Mutational analysis of a nanobody designed against the ribonuclease P protein

The target was the protein component of ribonuclease P from Pseudomonadota, part of the enzyme that trims precursor tRNA.

Target sequence: MTATGPFRRRQRLLDGTDFRRVFQQSDPPRSSDAYLTLLARPDNGLGWPRIGLAIGRKVTLRAVGRNRIKRLARESFRAEQAALPPLDVVVLARPAAAAADNATLWASLARNWKRLRQRCGQSSSSPSESTATS

Starting nanobody: QVQLQESGGGSVQPGGSLTLSCAASGYTDRIFIMGWFRQAPGKENEGVAAILIDDGRTTYADSVKGRFTISRDNAKDTVYLRMNSLKPEDTAIYYCASLGHDLDTGEVYRYWGQGTQVTVSS

The predicted pose of the binder on its target:
């Protein structure tokens, strides 16, 4: 499997349907730890995953801090997207994320992606995605 | 606890306009997204529009793009749905909804208003 995902340079962070689709569910699948909460809409009908970032000023008042968390989330998504089912995900942050270093946030993201795959993968079967590799 | 109160519904002829409002009250500082849903008789609930509270980004259902506009008054914890060029297909009960994120626990909560009727008919 190649990690080259279909979301080449465009990185779909502003697709309007990401937030509505996640919002529509009565009990959306989620994963959370001390730093981050990931909220998902599985089966998005697109055949590929999408990410949305809702990291606001209540996490930190400093734009640099918010932008750092956003960049890490986008990069982590890029690394995971070949293994993710076609879901829409919203990434939320908690104040502890602003104080955490990059390695800690990366580990938190990876852990949350893994748990989210497990919870959303219950409705989809094996990764036969041989666009390179799943 | 969050309470959502819709207003502004009513009857209008095709091509007409209405503006709905949704006032949030109670413990509103955890809300990160607000939006509008609608349910027509015999149909499933449809997400119409949503707005991210912090940065104001908006999303719309394809069926309303270019006709409906969601906006927010930060000072009043209120969102609006301006509906232009209304069609009979827009007839539905419109519900305001919000998602909150508890920053201490990581829990996500959804709250619904009671709904307001919009009827488009000649």
């Amino acid at each position: 499997m190649t990690a080259t995902g279909p979301f080449r340079r465009r990185q779909r962070l502003l697709d309007g349907t990401d937030f509505r689709r996640v919002f529509q569910q009565s009990d959306p699948p989620r994963s959370s730890d001390a730093y981050l909460t990931l909220l998902a809409r599985p089966d998005n009908g697109l055949g590929w995953p999408r990410i949305g970032l809702a990291i606001g000023r209540k996490v930190t008042l400093r734009a640099v801090g918010r932008n750092r968390i956003k960049r890490l989330a986008r990069e982590s998504f890029r690394a995971e997207q070949a293994a993710l089912p076609p879901l829409d995900v919203v990434v939320l942050a908690r104040p502890a994320a602003a104080a955490a270093d990059n390695a800690t946030l990366w580990a938190s993201l990876a852990r949350n992606w893994k748990r989210l795959r497990q919870r959303c993968g219950q409705s989809s079967s094996s990764p036969s995605e041989s666009t390179a590799t799943s | 606890q969050v309470q959502l109160q819709e207003s502004g519904g009513g009857s209008v002829q095709p091509g007409g306009s209405l503006t709905l409002s949704c006032a949030a009250s109670g413990y509103t500082d955890r809300i990160f997204i607000m939006g509008w849903f609608r349910q027509a008789p015999g149909k499933e609930n449809e997400g119409v529009a949503a707005i991210l509270i912090d940065d104001g980004r908006t999303t719309y259902a394809d069926s309303v793009k270019g006709r409906f506009t969601i906006s927010r008054d930060n000072a009043k914890d209120t969102v609006y749905l301006r509906m232009n060029s209304l069609k009979p297909e827009d007839t539905a009960i419109y519900y305001c909804a919000s998602l909150g994120h508890d920053l201490d626990t990581g829990e996500v909560y959804r709250y619904w208003g009671q709904g307001t009727q919009v009827t488009v008919s000649s």

The site spanned a helix bearing Phe19, Arg20 and Phe23, strands presenting Arg30, Thr37, Leu39 and Leu92, and basic loops containing Arg57, Lys58 and Arg94. Numbering is sequential along each chain and follows no antibody scheme. All structures and binding effects described here were predicted, not measured. Each variant was made from, and compared with, the best design so far, termed the incumbent.

1. T59D, in CDR2, was predicted to be advantageous and was carried forward. Threonine had rested against target Phe19. Aspartate also reached Gly16, Thr17 and Arg20, hydrogen-bonded to the backbone of Phe19 and Arg20, and formed a salt bridge with Arg20. A carboxylate plausibly suited the exposed amides and positive charge at the start of this helix.

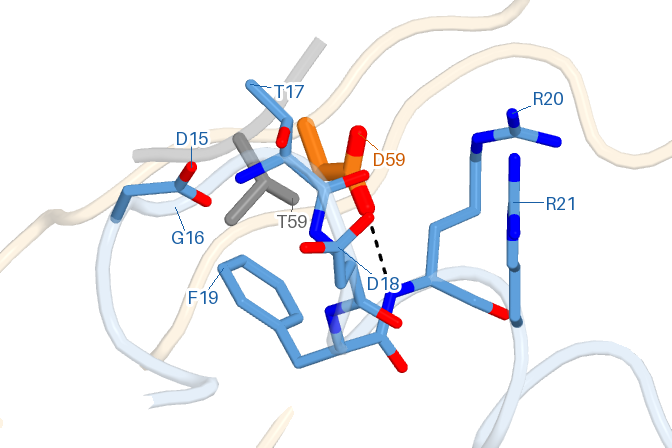
T59D, with the old side chain gray, the new one orange, and target residues, including Phe19 and Arg20, blue. These views use one predicted model apiece and draw its polar contacts as dashes; the text counts only contacts that most of the models share.

2. The CDR3 mutations T105N, V108Y and R110N were predicted to be severely damaging, and the incumbent stood. Val108 had contacted target Leu39, Arg110 had hydrogen-bonded to the backbone of Phe23 and Gln25, and Thr105 had grazed Arg94. The variant could not be placed reliably, so crowding by the tyrosine remained conjecture.

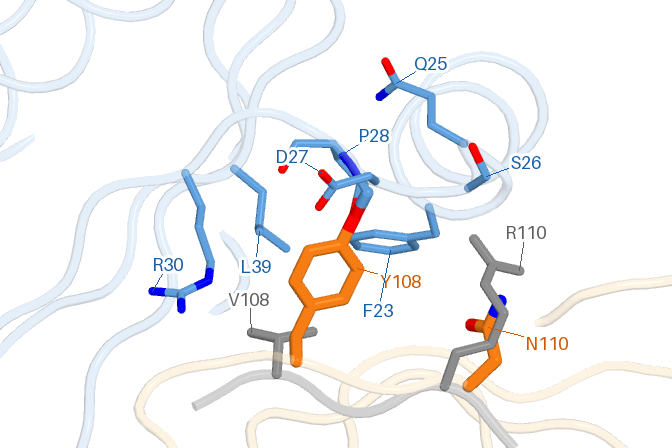
V108Y and R110N beside target Phe23, Gln25 and Leu39.

3. Combining L52S, L99Q and V108I was predicted to be very harmful. The original side chains had lain against target Phe19, Phe23 and Leu39, respectively. No dependable complex emerged, perhaps because polar replacements for both leucines covered the aromatic rings poorly.

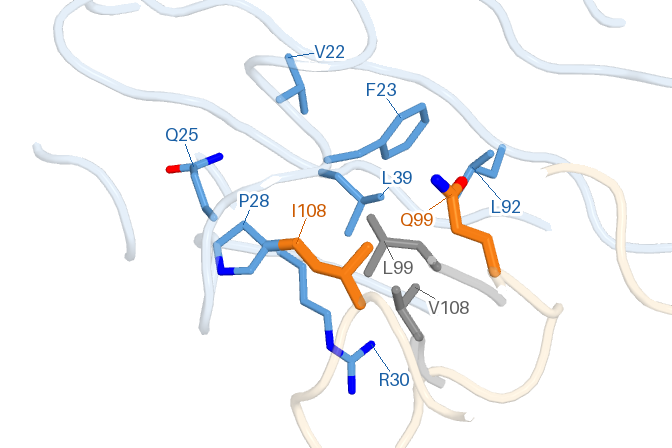
V108I and L99Q near target Phe23, Leu39 and Leu92.

4. A variant carrying D59Q, L103Y and R110Q was predicted to be helpful and became the incumbent. Gln59 gave up the salt bridge but hydrogen-bonded to the target backbone at Thr17 and Phe19, suggesting that charge was dispensable there. Tyr103 preserved leucine's contacts with target Lys58, Arg94 and Pro95. Gln110 kept the bonds to the backbone of Phe23 and Gln25, though not the packing against Phe23. Elsewhere, binder Glu107 gained a salt bridge with Arg30, while binder Ala50 lost contact with Arg20 and Phe23. No single mutation could be credited.

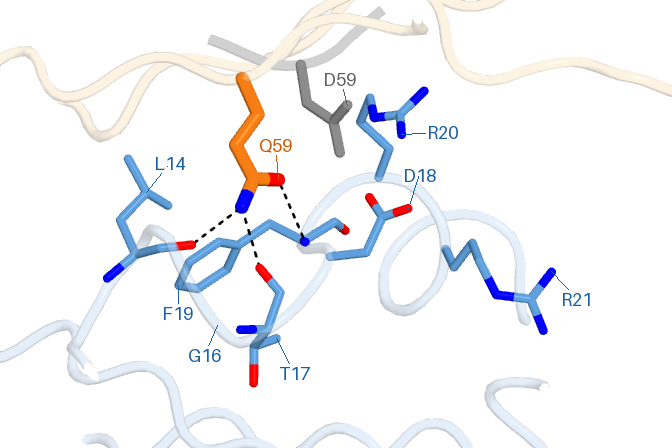
D59Q among target Thr17, Asp18, Phe19 and Arg20.

5. Together, S98V, T105Y and E107D were predicted to be highly damaging. Ser98 and Thr105 had only brushed the target, whereas Glu107 had paired with its Arg30. The shorter aspartate may have fallen out of reach, but the modelled arrangement was too uncertain to tell.

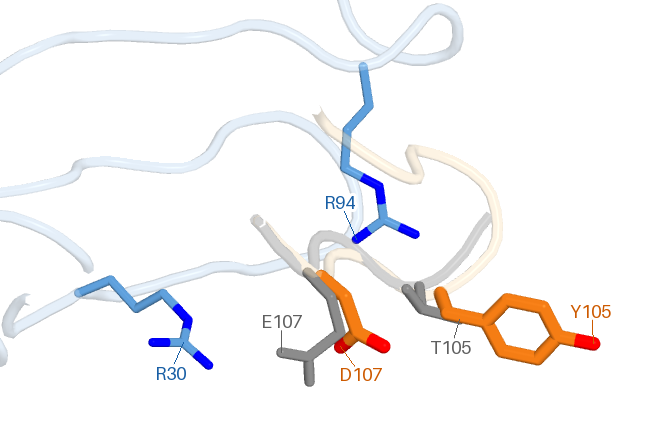
E107D and T105Y, overlaid on the incumbent's pose, with target Arg30 and Arg94.

6. R57S, H101F and T105S were predicted to be harmful in combination. Binder Arg57 had hydrogen-bonded to the backbone of target Leu53, and serine made no lasting contact. Phe101 lay against target Thr37, Leu92 and Arg94 but lacked histidine's hydrogen bond to Thr37, while position 105 stayed peripheral. Either lost bond could have accounted for the decline.

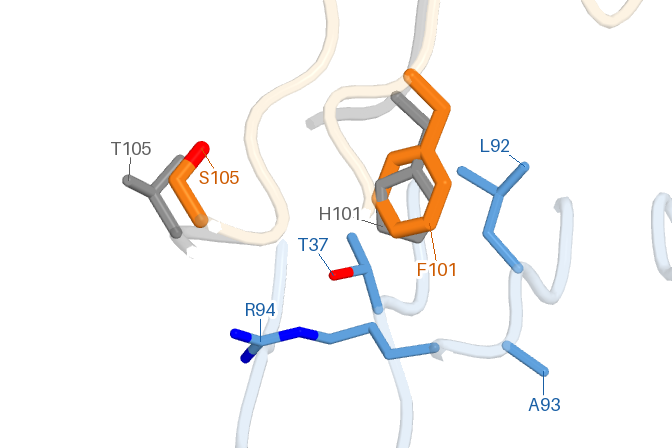
H101F and T105S with target Thr37, Leu92 and Arg94.

7. Introducing F32V, H101I and V108L was predicted to be strongly damaging. Val32 scarcely reached target Leu92, which phenylalanine had covered, and Ile101 lost both Leu92 and the Thr37 hydrogen bond. Leu108 added contacts with target Pro28 and Arg30, yet binder Gly106 and Glu107 lost their bonds to Thr37 and Arg30. The extra packing apparently could not offset a looser hold on the strands.

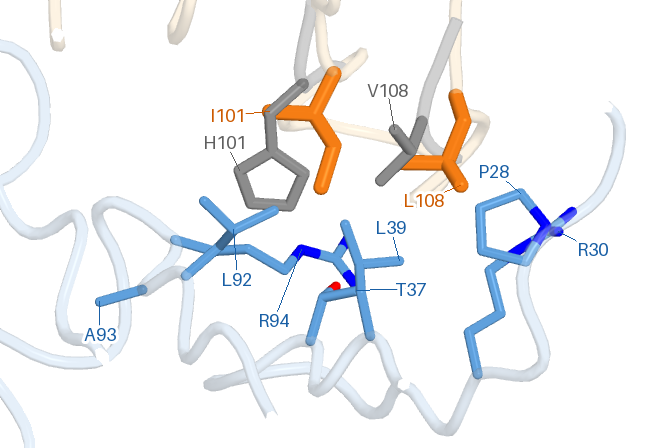
V108L and H101I against target Arg30, Thr37, Leu39 and Leu92.

8. The set D29R, D54Q and G106F was predicted to be very harmful. Asp29, Asp54 and Gly106 had hydrogen-bonded with target Lys58, Arg57 and Thr37, respectively, and the variant found no convincing orientation. Losing acids beside a basic loop, or replacing a closely fitted glycine, might have been responsible.

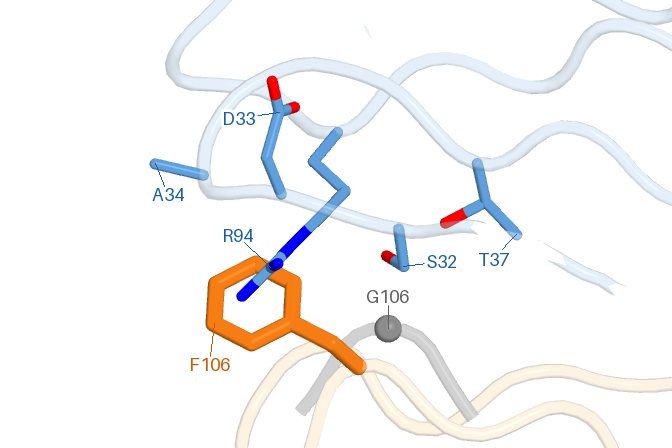
G106F, overlaid on the incumbent's pose, near target Ser32, Thr37 and Arg94.

9. F32W, in CDR1, was predicted to be severely damaging. The larger ring kept its contact with target Leu92 and added Phe19, Ala54 and Val90, but binder Glu107 lost its salt bridge with Arg30. In this background, accommodating the indole may have displaced CDR3.

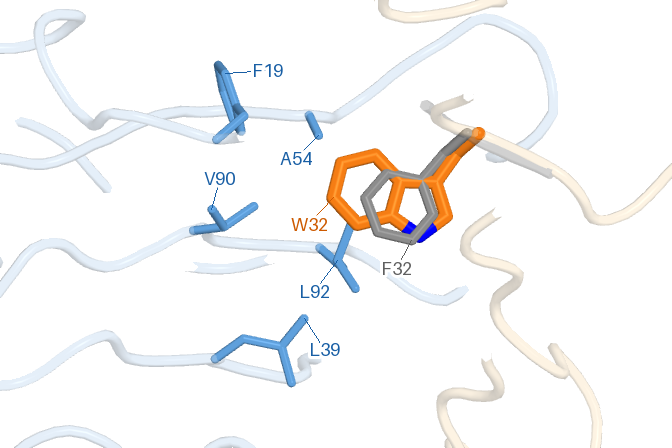
F32W among target Phe19, Leu39, Ala54, Val90 and Leu92.

10. Jointly, L52Y, Y103R and G106D were predicted to be highly harmful. Leu52 had met target Phe19, Tyr103 had lain against Lys58 and Pro95, and Gly106 had bonded to Thr37. Without a trustworthy structure, repulsion between the new arginine and the basic loops was only one possible cause.

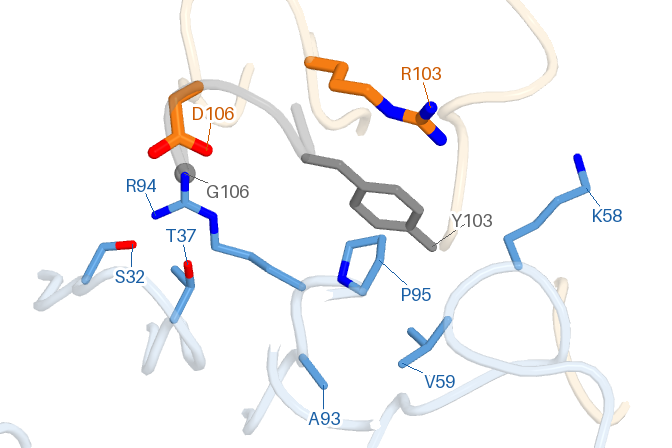
G106D and Y103R beside target Thr37, Lys58, Arg94 and Pro95.

11. G35Y with G106N and E107D was predicted to be very damaging. Gly35 had skimmed target Phe23, while Gly106 and Glu107 had engaged Thr37 and Arg30. New contacts could not be assigned with confidence, although both glycines may have occupied spaces too tight for these side chains.

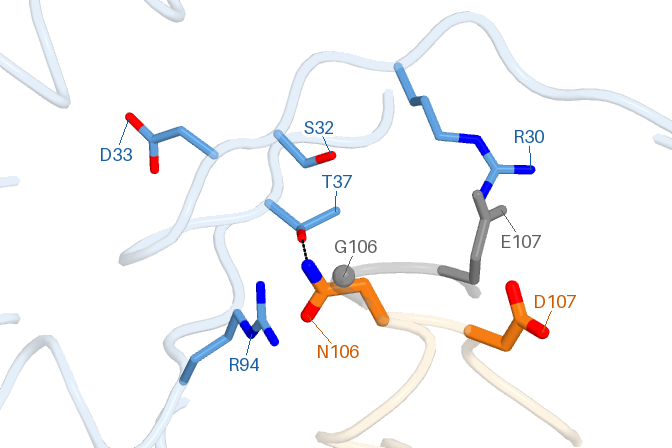
G106N and E107D near target Arg30, Ser32 and Thr37.

12. The single mutation D54N was predicted to be strongly harmful. Asparagine still touched target Gly56 but lost the hydrogen bond with target Arg57. Because the two side chains are similar in shape, the carboxylate itself probably mattered at this basic loop.

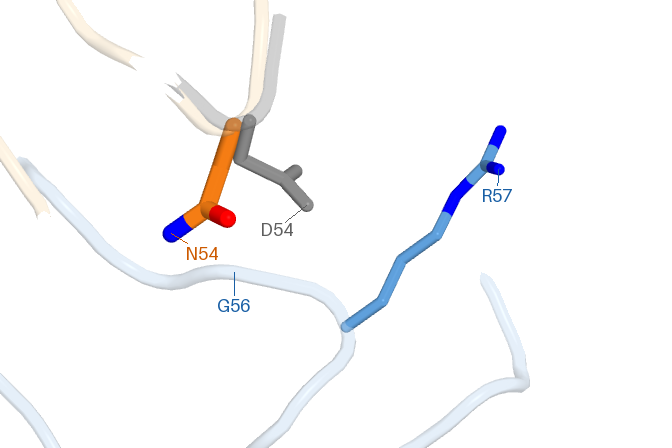
D54N beside target Gly56 and Arg57.

13. Combining I33W, M34V and H101V was predicted to be severely damaging. Ile33 had contacted target Phe19 and Phe23, His101 had engaged Thr37 and Leu92, and Met34 had been marginal. The complex was poorly defined, possibly reflecting excess bulk at position 33 or the missing histidine hydrogen bond.

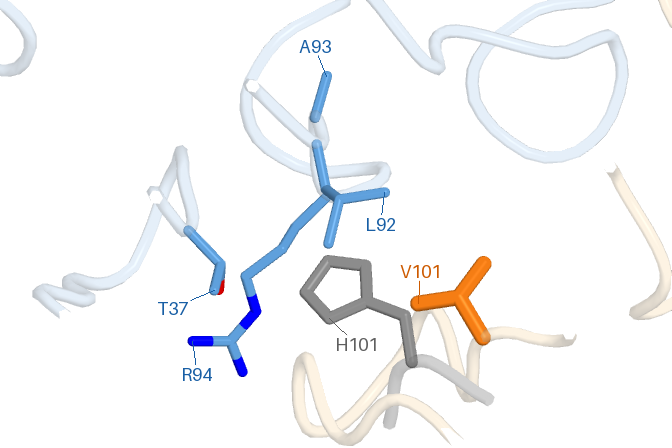
H101V with target Thr37, Leu92, Ala93 and Arg94.

14. F32W, L99M and G100I were together predicted to be advantageous, giving a new incumbent. Trp32 extended from target Leu92 to Phe19, Leu39, Ala54 and Val90. Met99 replaced leucine against Phe23, and Ile100, like glycine, made no persistent contact. Binder Gln59 and Val108 gained packing against Arg20 and Arg30, respectively, the Gly106 backbone bonded to target Ser32, and the Glu107 salt bridge survived. Since F32W alone had fared badly, one or both CDR3 mutations presumably helped the loop accommodate tryptophan.

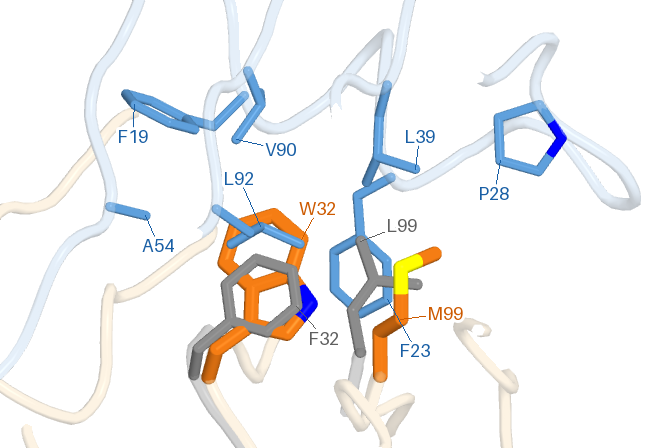
F32W and L99M against target Phe19, Phe23, Leu39 and Leu92.

15. D29S, G35N and T105F were predicted to be very harmful as a group. The Asp29 backbone had bonded to target Lys58, while Gly35 and Thr105 had made only glancing contacts. No credible binding mode resulted, and these sparse contacts did not explain why.

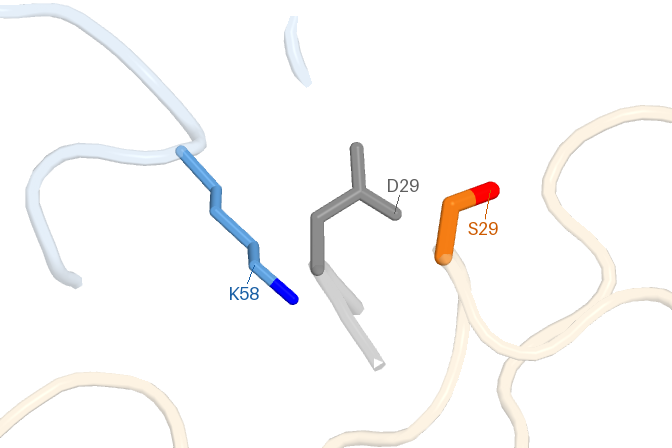
D29S beside target Lys58.

The best design was variant 14, which carried F32W, T59Q, L99M, G100I, L103Y and R110Q. It was predicted to be far better than the starting nanobody, and its interface was modelled with confidence.

Final sequence: QVQLQESGGGSVQPGGSLTLSCAASGYTDRIWIMGWFRQAPGKENEGVAAILIDDGRTQYADSVKGRFTISRDNAKDTVYLRMNSLKPEDTAIYYCASMIHDYDTGEVYQYWGQGTQVTVSS

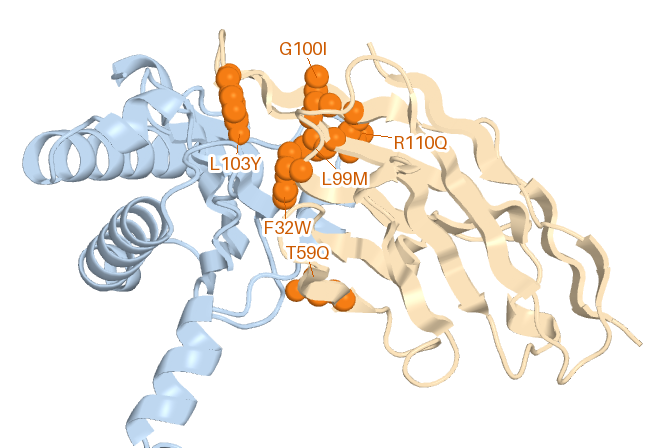
The final complex, with the target pale blue, the binder pale orange, and side chains differing from the start as orange spheres.

Overall, the predictions favored hydrophobic cover for target Phe19 and Phe23, supplied by binder Ile33, Phe37, Leu52 and Met99. They also favored an aromatic residue at binder position 32 against Leu92, with tryptophan succeeding only alongside Met99 and Ile100. Around this core, the preferred binder offered polar partners: Asp54 at the basic loop, Arg57, Gln59 and Gln110 for the target backbone, His101 for Thr37, and Glu107 for Arg30. The clearest changes to avoid were neutralizing Asp54 and introducing Trp32 alone. Replacing binder Gly35, Leu52, His101 or Gly106, or shortening Glu107, was also disfavored, although these mutations were only ever tested in combination with others.